The binder covered a largely nonpolar surface of a nitrogen fixation protein from Chamaesiphon, where strands, short helices and proline-containing loops meet, with a few charged side chains among them.

Target sequence: MVLDRQSTKASKSLMCPSADAEMSGSVIFGIVVGTPEEPHVVHLDRVKPIPPELLALDAPVKPAEMFRIAATCIENGCAHFDGAKCRLTARIVDGLPTVTDRLPACAIRATCRWWYQEGAAACLRCQQVVRDNYVASEELIDAIDPSVYED

Starting design, an 87-residue helical minibinder: NERIKKFEELIKILKEIVFKDLFYLITQLYKVAESEEEKKFILKKMKENKAELIKEGFENFEELREFFKENFSEKELKEFKEFFKEN

A model of the two together, with the target as the first chain:
Amino acid sequence: MVLDRQSTKASKSLMCPSADAEMSGSVIFGIVVGTPEEPHVVHLDRVKPIPPELLALDAPVKPAEMFRIAATCIENGCAHFDGAKCRLTARIVDGLPTVTDRLPACAIRATCRWWYQEGAAACLRCQQVVRDNYVASEELIDAIDPSVYED
Amino acid sequence: NERIKKFEELIKILKEIVFKDLFYLITQLYKVAESEEEKKFILKKMKENKAELIKEGFENFEELREFFKENFSEKELKEFKEFFKEN
């Protein structure tokens, strides 16, 4: 009888820092500021819950356009997950420039999948990772494209 | 209209979640407004909250001023000149 006590438990509890508000365990940990051409994320002091009325509103601006959102990593339910690791965070580290020269404060670091796998290298690049309604860099577009996994 | 009602409710919700950064978020709503009526509504909400926004964002005053210069015309800035004064 073999006890599986290591990676499975850690993986089950980890958070994805690039999530949508509708995902399980979702919390706000940053706000998107700057211009549409040069967006960046400012981290909050602590996570905030997503109020149900925000989800129900169907507002002209979606939560992920205003906020950086974390949620439970769905592992094999995600195109980026290869059965053992998230490939997105590796591609972020390999493909994106650093945007800060020191580790930013982060309310979700202790449970963050990207921190767990890539450490500070991911964090030095994380605050440029934005979703809809922004001009994405070619490097970001390439990093988040899951179609590269299909061949 | 219906979009203005949704902007109004969204601003109420944002005040509860992230008051310290509310002025950045309201200016983002101004950028996504599709009509002059929507823009006027959002500008009205900025004016209604300006004293609270200045009080909570005092340490970021330079950023607020630079943001307004980058995102609003000189005419619109005249309407906001009170934001550049501490009251």

The binder's first helix lay along the target from Pro51 to Pro60 and reached Met66 and Phe67. Its second helix covered target Ile31 to Gly34, as well as Val61 and Phe67. All structures and effects on binding described here came from computation, and none from experiment. Each mutant was made from the parent, the best design up to that point, and its changes were kept only if it improved on that parent.

The first mutant changed binder Leu10 to Met and Tyr24 to Ser. Leu10 had rested against target Leu57, Ala59 and Met66, and Tyr24 against target Val33. The pair was predicted to weaken binding. The mutant could not be placed reliably on the target, but a more flexible chain at 10 or a much shorter one at 24 may have loosened the packing.

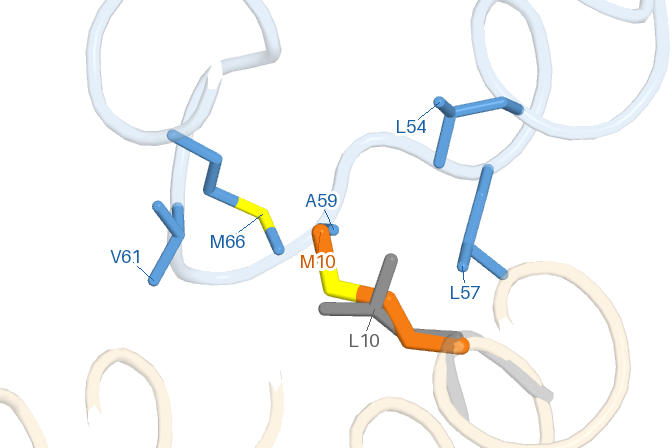
Binder Leu10 to Met near target Leu57, Ala59 and Met66, with the old side chain gray, the new one orange and target residues blue. In every panel, a dashed line is a polar contact in that particular model; only those that persist from model to model count as bonds in the text.

Next, binder Lys6 went to Asn, Leu10 to Trp and Gln28 to Trp. Lys6 had formed a salt bridge and a backbone hydrogen bond with target Asp58 while leaning on Pro60. Leu10 had occupied its nonpolar patch, and Gln28 had only grazed target Val32, Gly34 and Tyr134. This set was computed to be strongly unfavorable, and its binding mode was uncertain. Lost charge pairing and crowding by the large indole rings were both plausible causes.

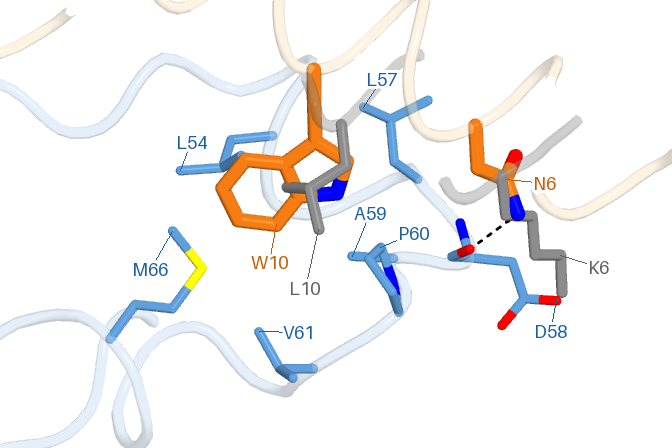
Binder Leu10 to Trp and Lys6 to Asn, with target Leu57, Asp58, Pro60 and Met66.

Binder Lys6 to Trp was paired with Ile17 to Tyr, replacing the partners of target Asp58 and Pro51, respectively. Weaker binding was predicted. No dependable arrangement emerged, though tryptophan cannot form a salt bridge and tyrosine may have been too long for the space at 17.

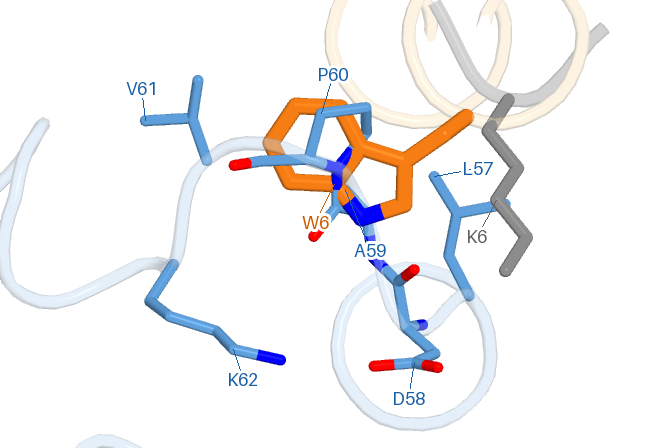
Binder Lys6 to Trp, overlaid on the parent's pose, beside target Asp58 and Pro60.

Binder Arg3, which made only marginal contact with target Pro60, was changed to Ile. This alone was predicted to weaken binding greatly, and the complex became poorly defined. So slight a contact did not explain the loss. Arginine might have helped through longer-range attraction to acidic target residues, or by suiting the exposed start of the helix.

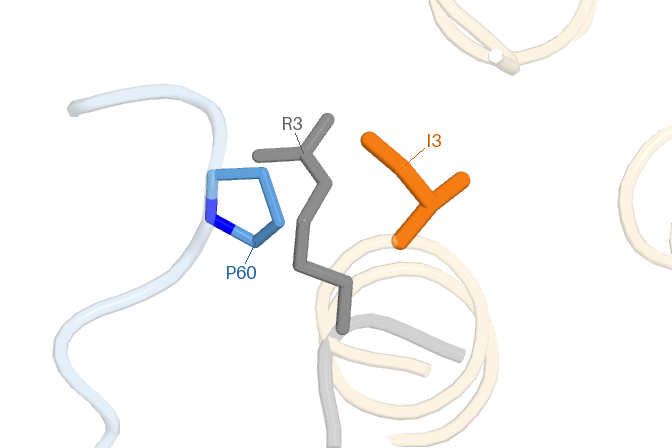
Binder Arg3 to Ile, overlaid on the parent's pose, near target Pro60.

Another mutant combined binder Phe7 to Glu with Gln28 to Asn. The Phe7 ring had lain against target Pro60, while Gln28 had skimmed the region around target Gly34. The result was computed to be highly unfavorable, with no trustworthy contacts to inspect. Exchanging a ring that suits proline for a carboxylate near target Asp58 was a likely cost, although the shorter side chain at 28 could have contributed.

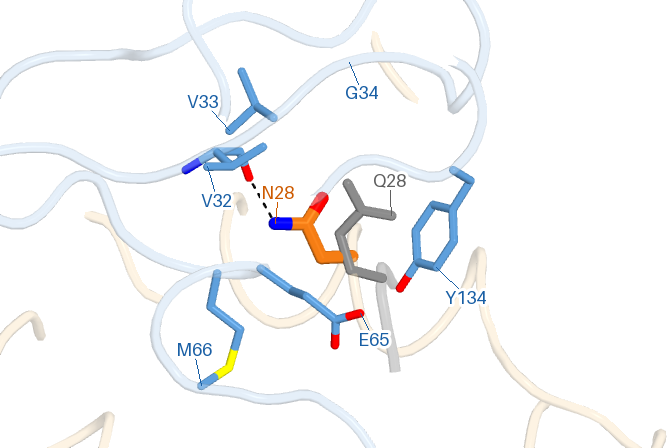
Binder Gln28 to Asn, with target Val32, Gly34 and Tyr134.

Binder Arg3 to Lys and Gln28 to Ile altered two residues at the edge of contact, near target Pro60 and Gly34, respectively. Together they were predicted to weaken binding, and the binder's placement was unresolved. Lysine kept the charge, so the cost may have come from losing arginine's particular shape or from putting a branched nonpolar group near the target backbone.

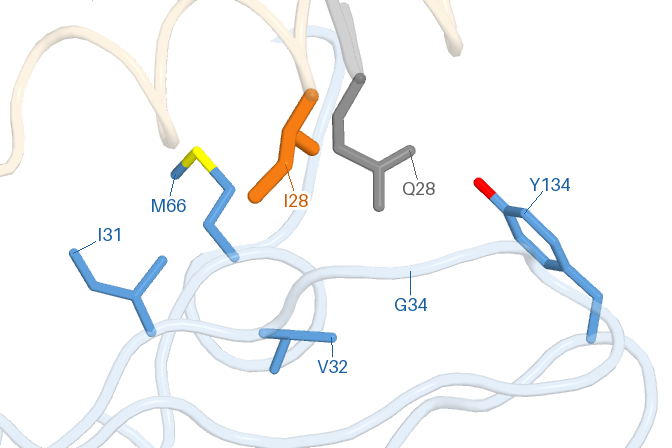
Binder Gln28 to Ile, with target Val32, Gly34 and Met66.

Binder Lys6 to Leu, Leu29 to Gln and Lys31 to Glu came together. Lys6 had paired with target Asp58, Leu29 had touched target Val61, and Lys31 had hydrogen-bonded to the backbone of target Gly34. A large loss of binding was predicted. Without a credible model of the complex, the removal of positive charges could not be separated from the added polarity beside Val61.

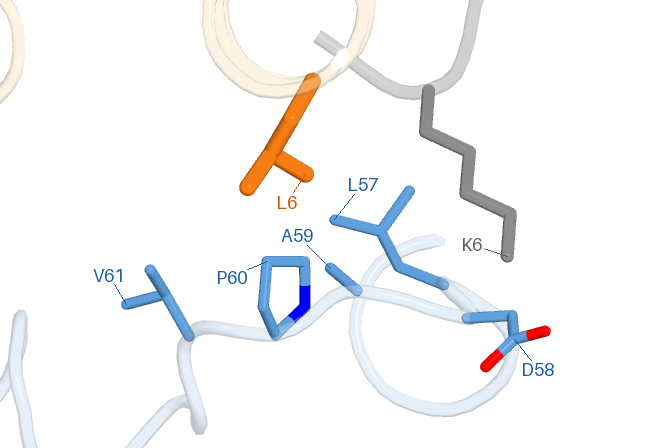
Binder Lys6 to Leu, beside the target loop from Leu57 to Val61.

Binder Phe7 to Trp and Lys31 to Val replaced the ring on target Pro60 and the hydrogen bond to target Gly34. Predicted binding was essentially unchanged, so the parent stayed. Trp7 reached target Pro60 and Val61, and Val31 met target Pro36. Binder Gln28 and Leu29 gained packing, while binder Leu14 lost target Met66. These gains and losses may have cancelled.

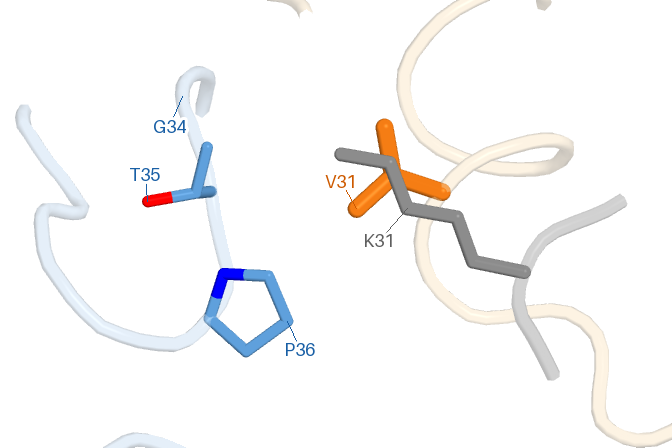
Binder Lys31 to Val, with target Gly34, Thr35 and Pro36.

Binder Arg3 to Trp was then tried alone, at the fringe of target Pro60. It was computed to be very unfavorable and left the binding mode in doubt. With isoleucine and tryptophan faring alike, the loss of arginine seemed more important than the shape of its replacement, for reasons the contacts did not reveal.

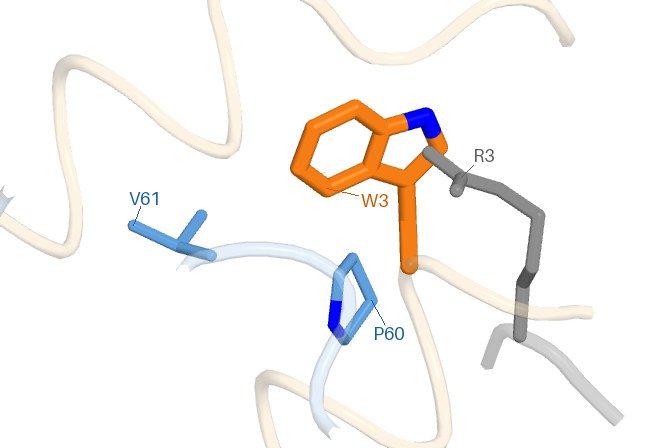
Binder Arg3 to Trp, overlaid on the parent's pose, near target Pro60 and Val61.

Binder Arg3 to Ile returned alongside Lys6 to Asn, at the positions facing target Pro60 and Asp58. Binding was predicted to weaken sharply, and no reliable complex was obtained. The change at 3 had been very costly by itself, so this mutant said little about Asn6.

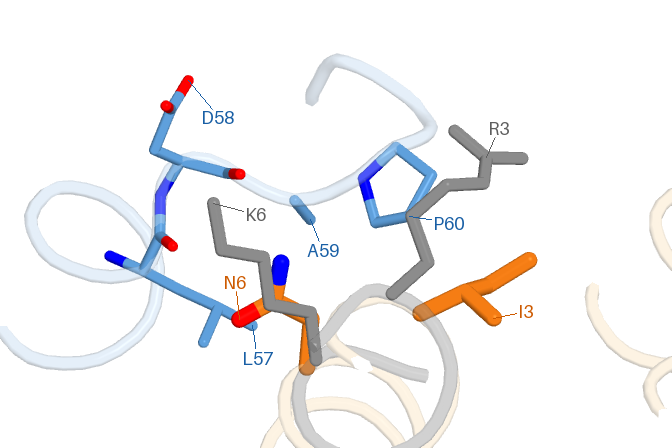
Binder Lys6 to Asn and Arg3 to Ile, overlaid on the parent's pose, with target Asp58 and Pro60.

The next mutant carried binder Phe7 to Ile, Glu9 to Asp and Leu25 to Arg. The old residues had contacted target Pro60, Leu57 and Phe67, respectively. The combination was computed to be strongly unfavorable. Its geometry was uncertain, but burying a charge against Phe67 would probably be costly, and the smaller residues at 7 and 9 may have given up packing.

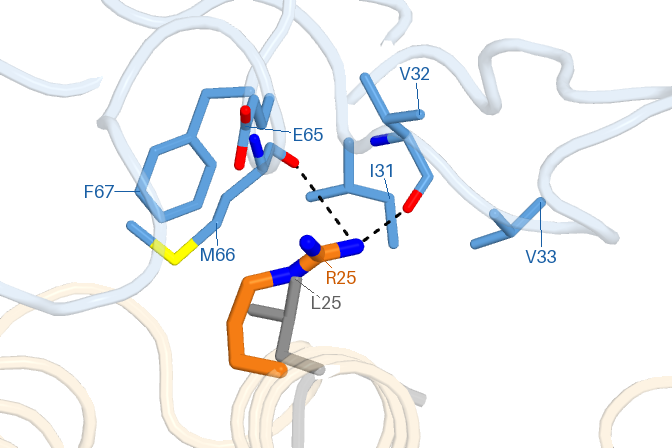
Binder Leu25 to Arg, with target Ile31, Met66 and Phe67.

Binder Val18, in the loop between the first two helices, had brushed target Leu44 and Phe67 and was changed to Asp. The effect was computed to be about neutral, and the change was not kept. Asp18 came just within reach of target Lys48 without forming a salt bridge. Binder Ile13 gained target Pro51, while binder Leu10 lost target Ala59. The loop was apparently exposed enough to accept a charge.

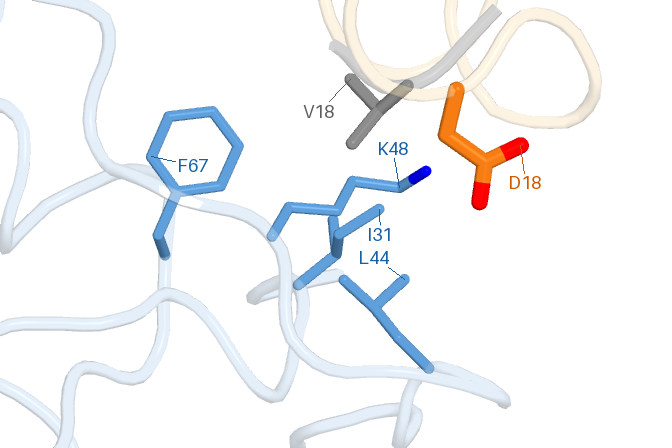
Binder Val18 to Asp, with target Leu44, Lys48 and Phe67.

Binder Ile17 to Gln and Lys31 to Leu replaced the residues touching target Pro51 and Gly34, respectively. They were predicted to weaken binding substantially, and the mutant had no well-defined placement. Since a nonpolar residue at 31 had been tolerated in another pairing, suspicion fell on the polar Gln17, though it was not tested alone.

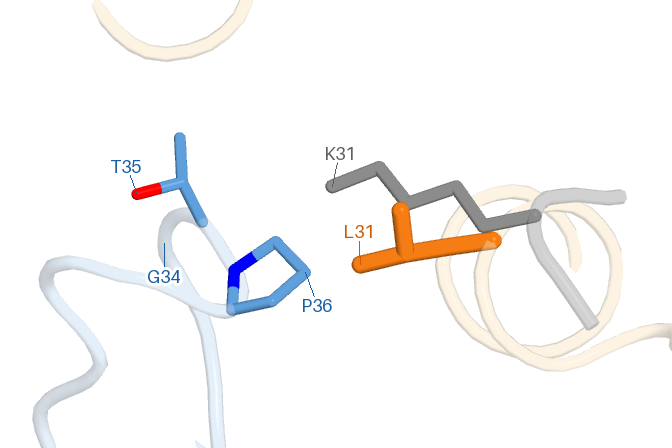
Binder Lys31 to Leu, overlaid on the parent's pose, with target Gly34, Thr35 and Pro36.

Binder Tyr24, whose ring had rested on target Val33, was changed to Gln. This was predicted to strengthen binding, and the mutant became the parent. Gln24 kept the Val33 contact and also reached target Ile31. A slender, flexible side chain may have fitted this strand better than a ring, while retaining reach that the earlier serine lacked.

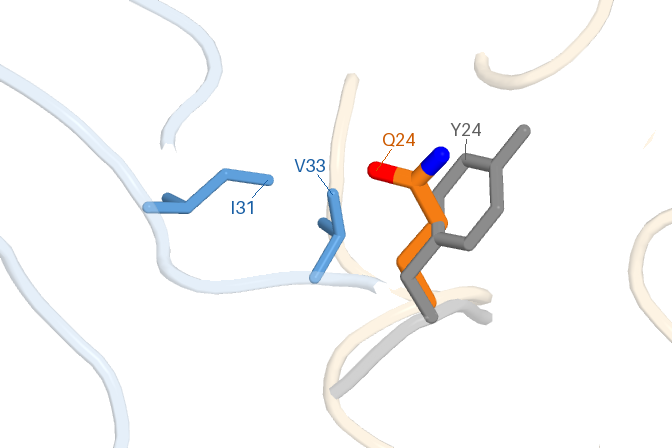
Binder Tyr24 to Gln, with target Ile31 and Val33.

On that background, binder Phe7 went to Leu and Val18 to Ser. Phe7 had lain on target Pro60, and in this parent Val18 sat against target Leu44 and Phe67. The pair was computed to be unfavorable and was dropped. Leu7 still touched Pro60, but Ser18 merely grazed target Lys48, and binder Leu25 lost target Met66. Reduced nonpolar coverage, from either change, was a possible cause.

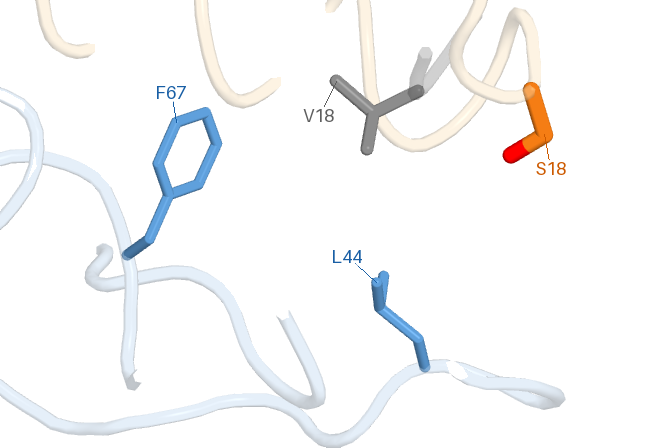
Binder Val18 to Ser, with target Leu44 and Phe67.

Binder Asp21 to Leu, Leu25 to Gln and Gln28 to Arg all fell on the second helix. Asp21 had touched target Ile31, Leu25 had covered target Ile31, Met66 and Phe67, and Gln28 had hydrogen-bonded to the backbone of target Gly34. The mutant was predicted to bind more weakly. Leu21 added target Val42, Arg28 kept the hydrogen bond and added target Val32, and binder Ile17 and Val18 gained packing. Gln25 retained Ile31 and bonded to the Met66 backbone but no longer covered Phe67. Burying its amide may have outweighed the gains.

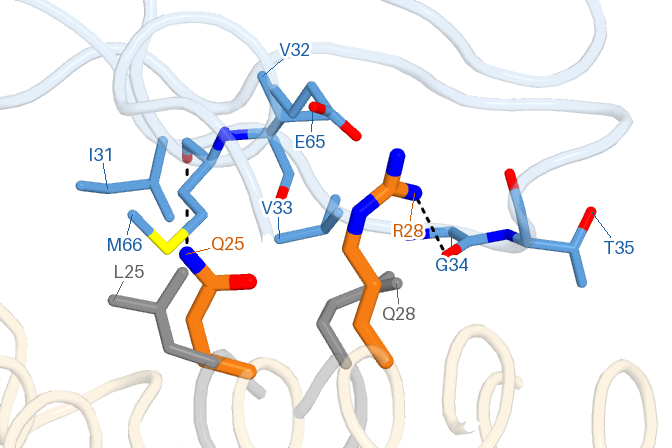
Binder Gln28 to Arg and Leu25 to Gln, with target Ile31, Val32, Gly34 and Met66.

Binder Val18 to Ser was next combined with Lys20 to Ser and Val32 to Phe. Val18 had contacted target Leu44 and Phe67, Lys20 had formed a salt bridge with target Asp45, and Val32 had touched target Val61. The set was computed to be favorable, and all three changes were carried forward. Neither serine held a lasting target contact, but Phe32 spanned target Val61 and Glu65, and binder Ile17 gained target Ile28 and Phe67. The larger ring and this added packing plausibly offset the lost contacts, though no single change could be credited.

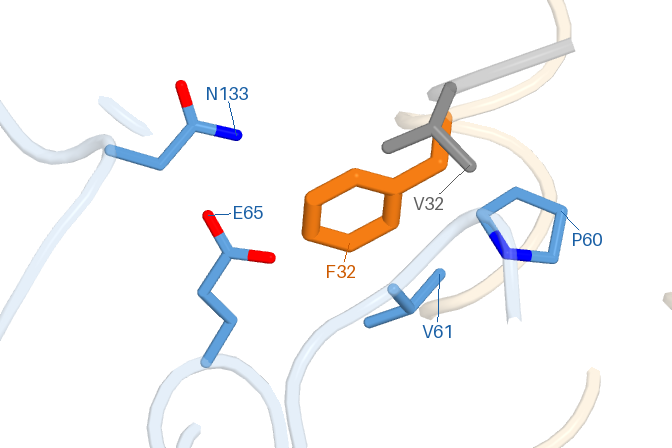
Binder Val32 to Phe, with target Val61 and Glu65.

Binder Lys31 to Phe was accompanied by Phe72 to Tyr. Lys31 had bonded to the backbone of target Gly34, while Phe72, in a binder loop, had scarcely reached target Thr35. Stronger binding was predicted, making this the new parent. Phe31 settled on target Pro36 and Tyr72 against Gly34. Binder Lys6, Ile13 and Gln28 gained packing, although binder Asn71 lost its hydrogen bond to Gly34 and binder Ile17 lost target Lys48. Aromatic rings often sit well on proline, which may have helped, as may the tyrosine's closer approach to the loop.

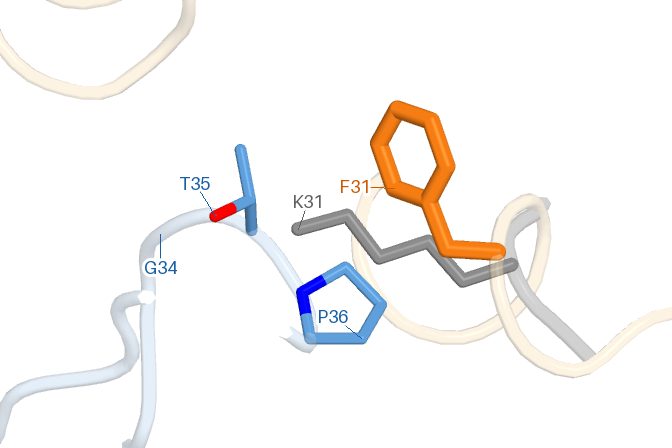
Binder Lys31 to Phe, with target Gly34, Thr35 and Pro36.

Binder Glu16 to Lys was paired with Gln28 to Arg. Glu16 had made no persistent target contact, whereas Gln28 had lain against target Val32 and Val33 and bonded to the Gly34 backbone. The changes were predicted to strengthen binding and were kept. Lys16 formed a salt bridge with target Glu53. Arg28 preserved the glutamine's contacts and added hydrogen bonds to the backbone of target Thr35 and Glu65, plus a salt bridge with Glu65. Binder Leu25 regained target Met66 and binder Phe32 reached target Pro36, while binder Lys6 lost its backbone hydrogen bond. Better charge matching at either site probably helped. The earlier mutant containing Arg28 may have suffered from its other changes.

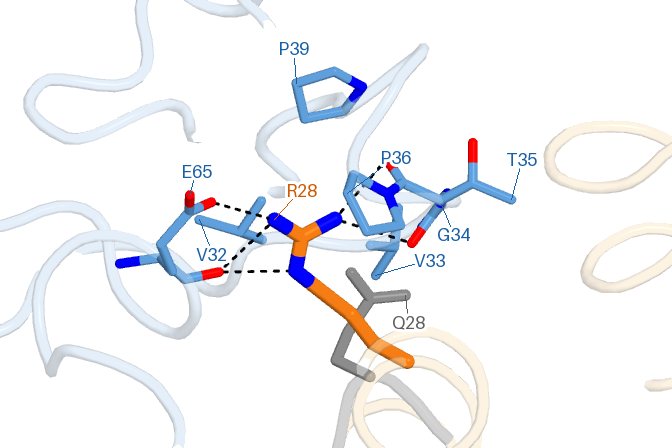
Binder Gln28 to Arg, with target Val32, Val33, Gly34, Thr35 and Glu65.

That mutant was the best design overall and was predicted to bind far more strongly than the start. It carried Glu16 to Lys, Val18 to Ser, Lys20 to Ser, Tyr24 to Gln, Gln28 to Arg, Lys31 to Phe, Val32 to Phe and Phe72 to Tyr.

Final sequence: NERIKKFEELIKILKKISFSDLFQLITRLYFFAESEEEKKFILKKMKENKAELIKEGFENFEELREFFKENYSEKELKEFKEFFKEN

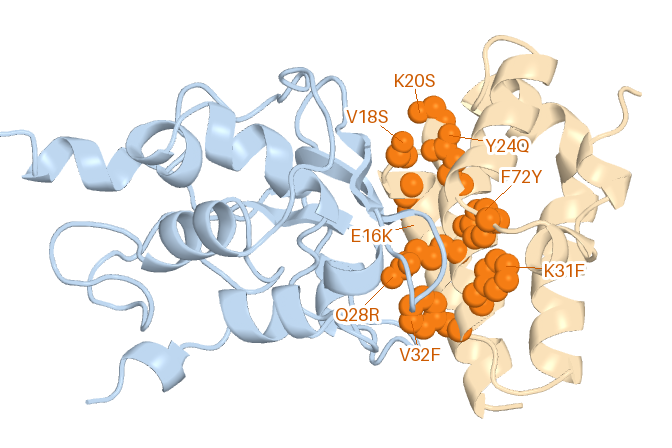
The final complex, with the target pale blue, the binder pale orange and side chains that differ from the start as orange spheres.

For this target, the predictions favored a nonpolar center, with binder Leu10, Leu14, Ile17, Leu25 and Leu29 covering target Met66, Phe67 and their neighbors. Around it they favored aromatic rings on the target's loops: binder Phe7 on Pro60, Phe31 and Phe32 around Pro36 and Val61, and Tyr72 by Gly34. Positive side chains at binder 6, 16 and 28 matched target Asp58, Glu53 and Glu65, with arginine at 28 also bonding to the target backbone. Glutamine at binder 24, against target Ile31, was the only predicted gain traced to a single change.

The predictions argued against nonpolar replacements for binder Arg3, despite its slight contact. Less directly, because the changes came in groups, they also argued against removing binder Lys6, enlarging Leu10, or placing polar or charged side chains at binder 7, 17, 25 and 29.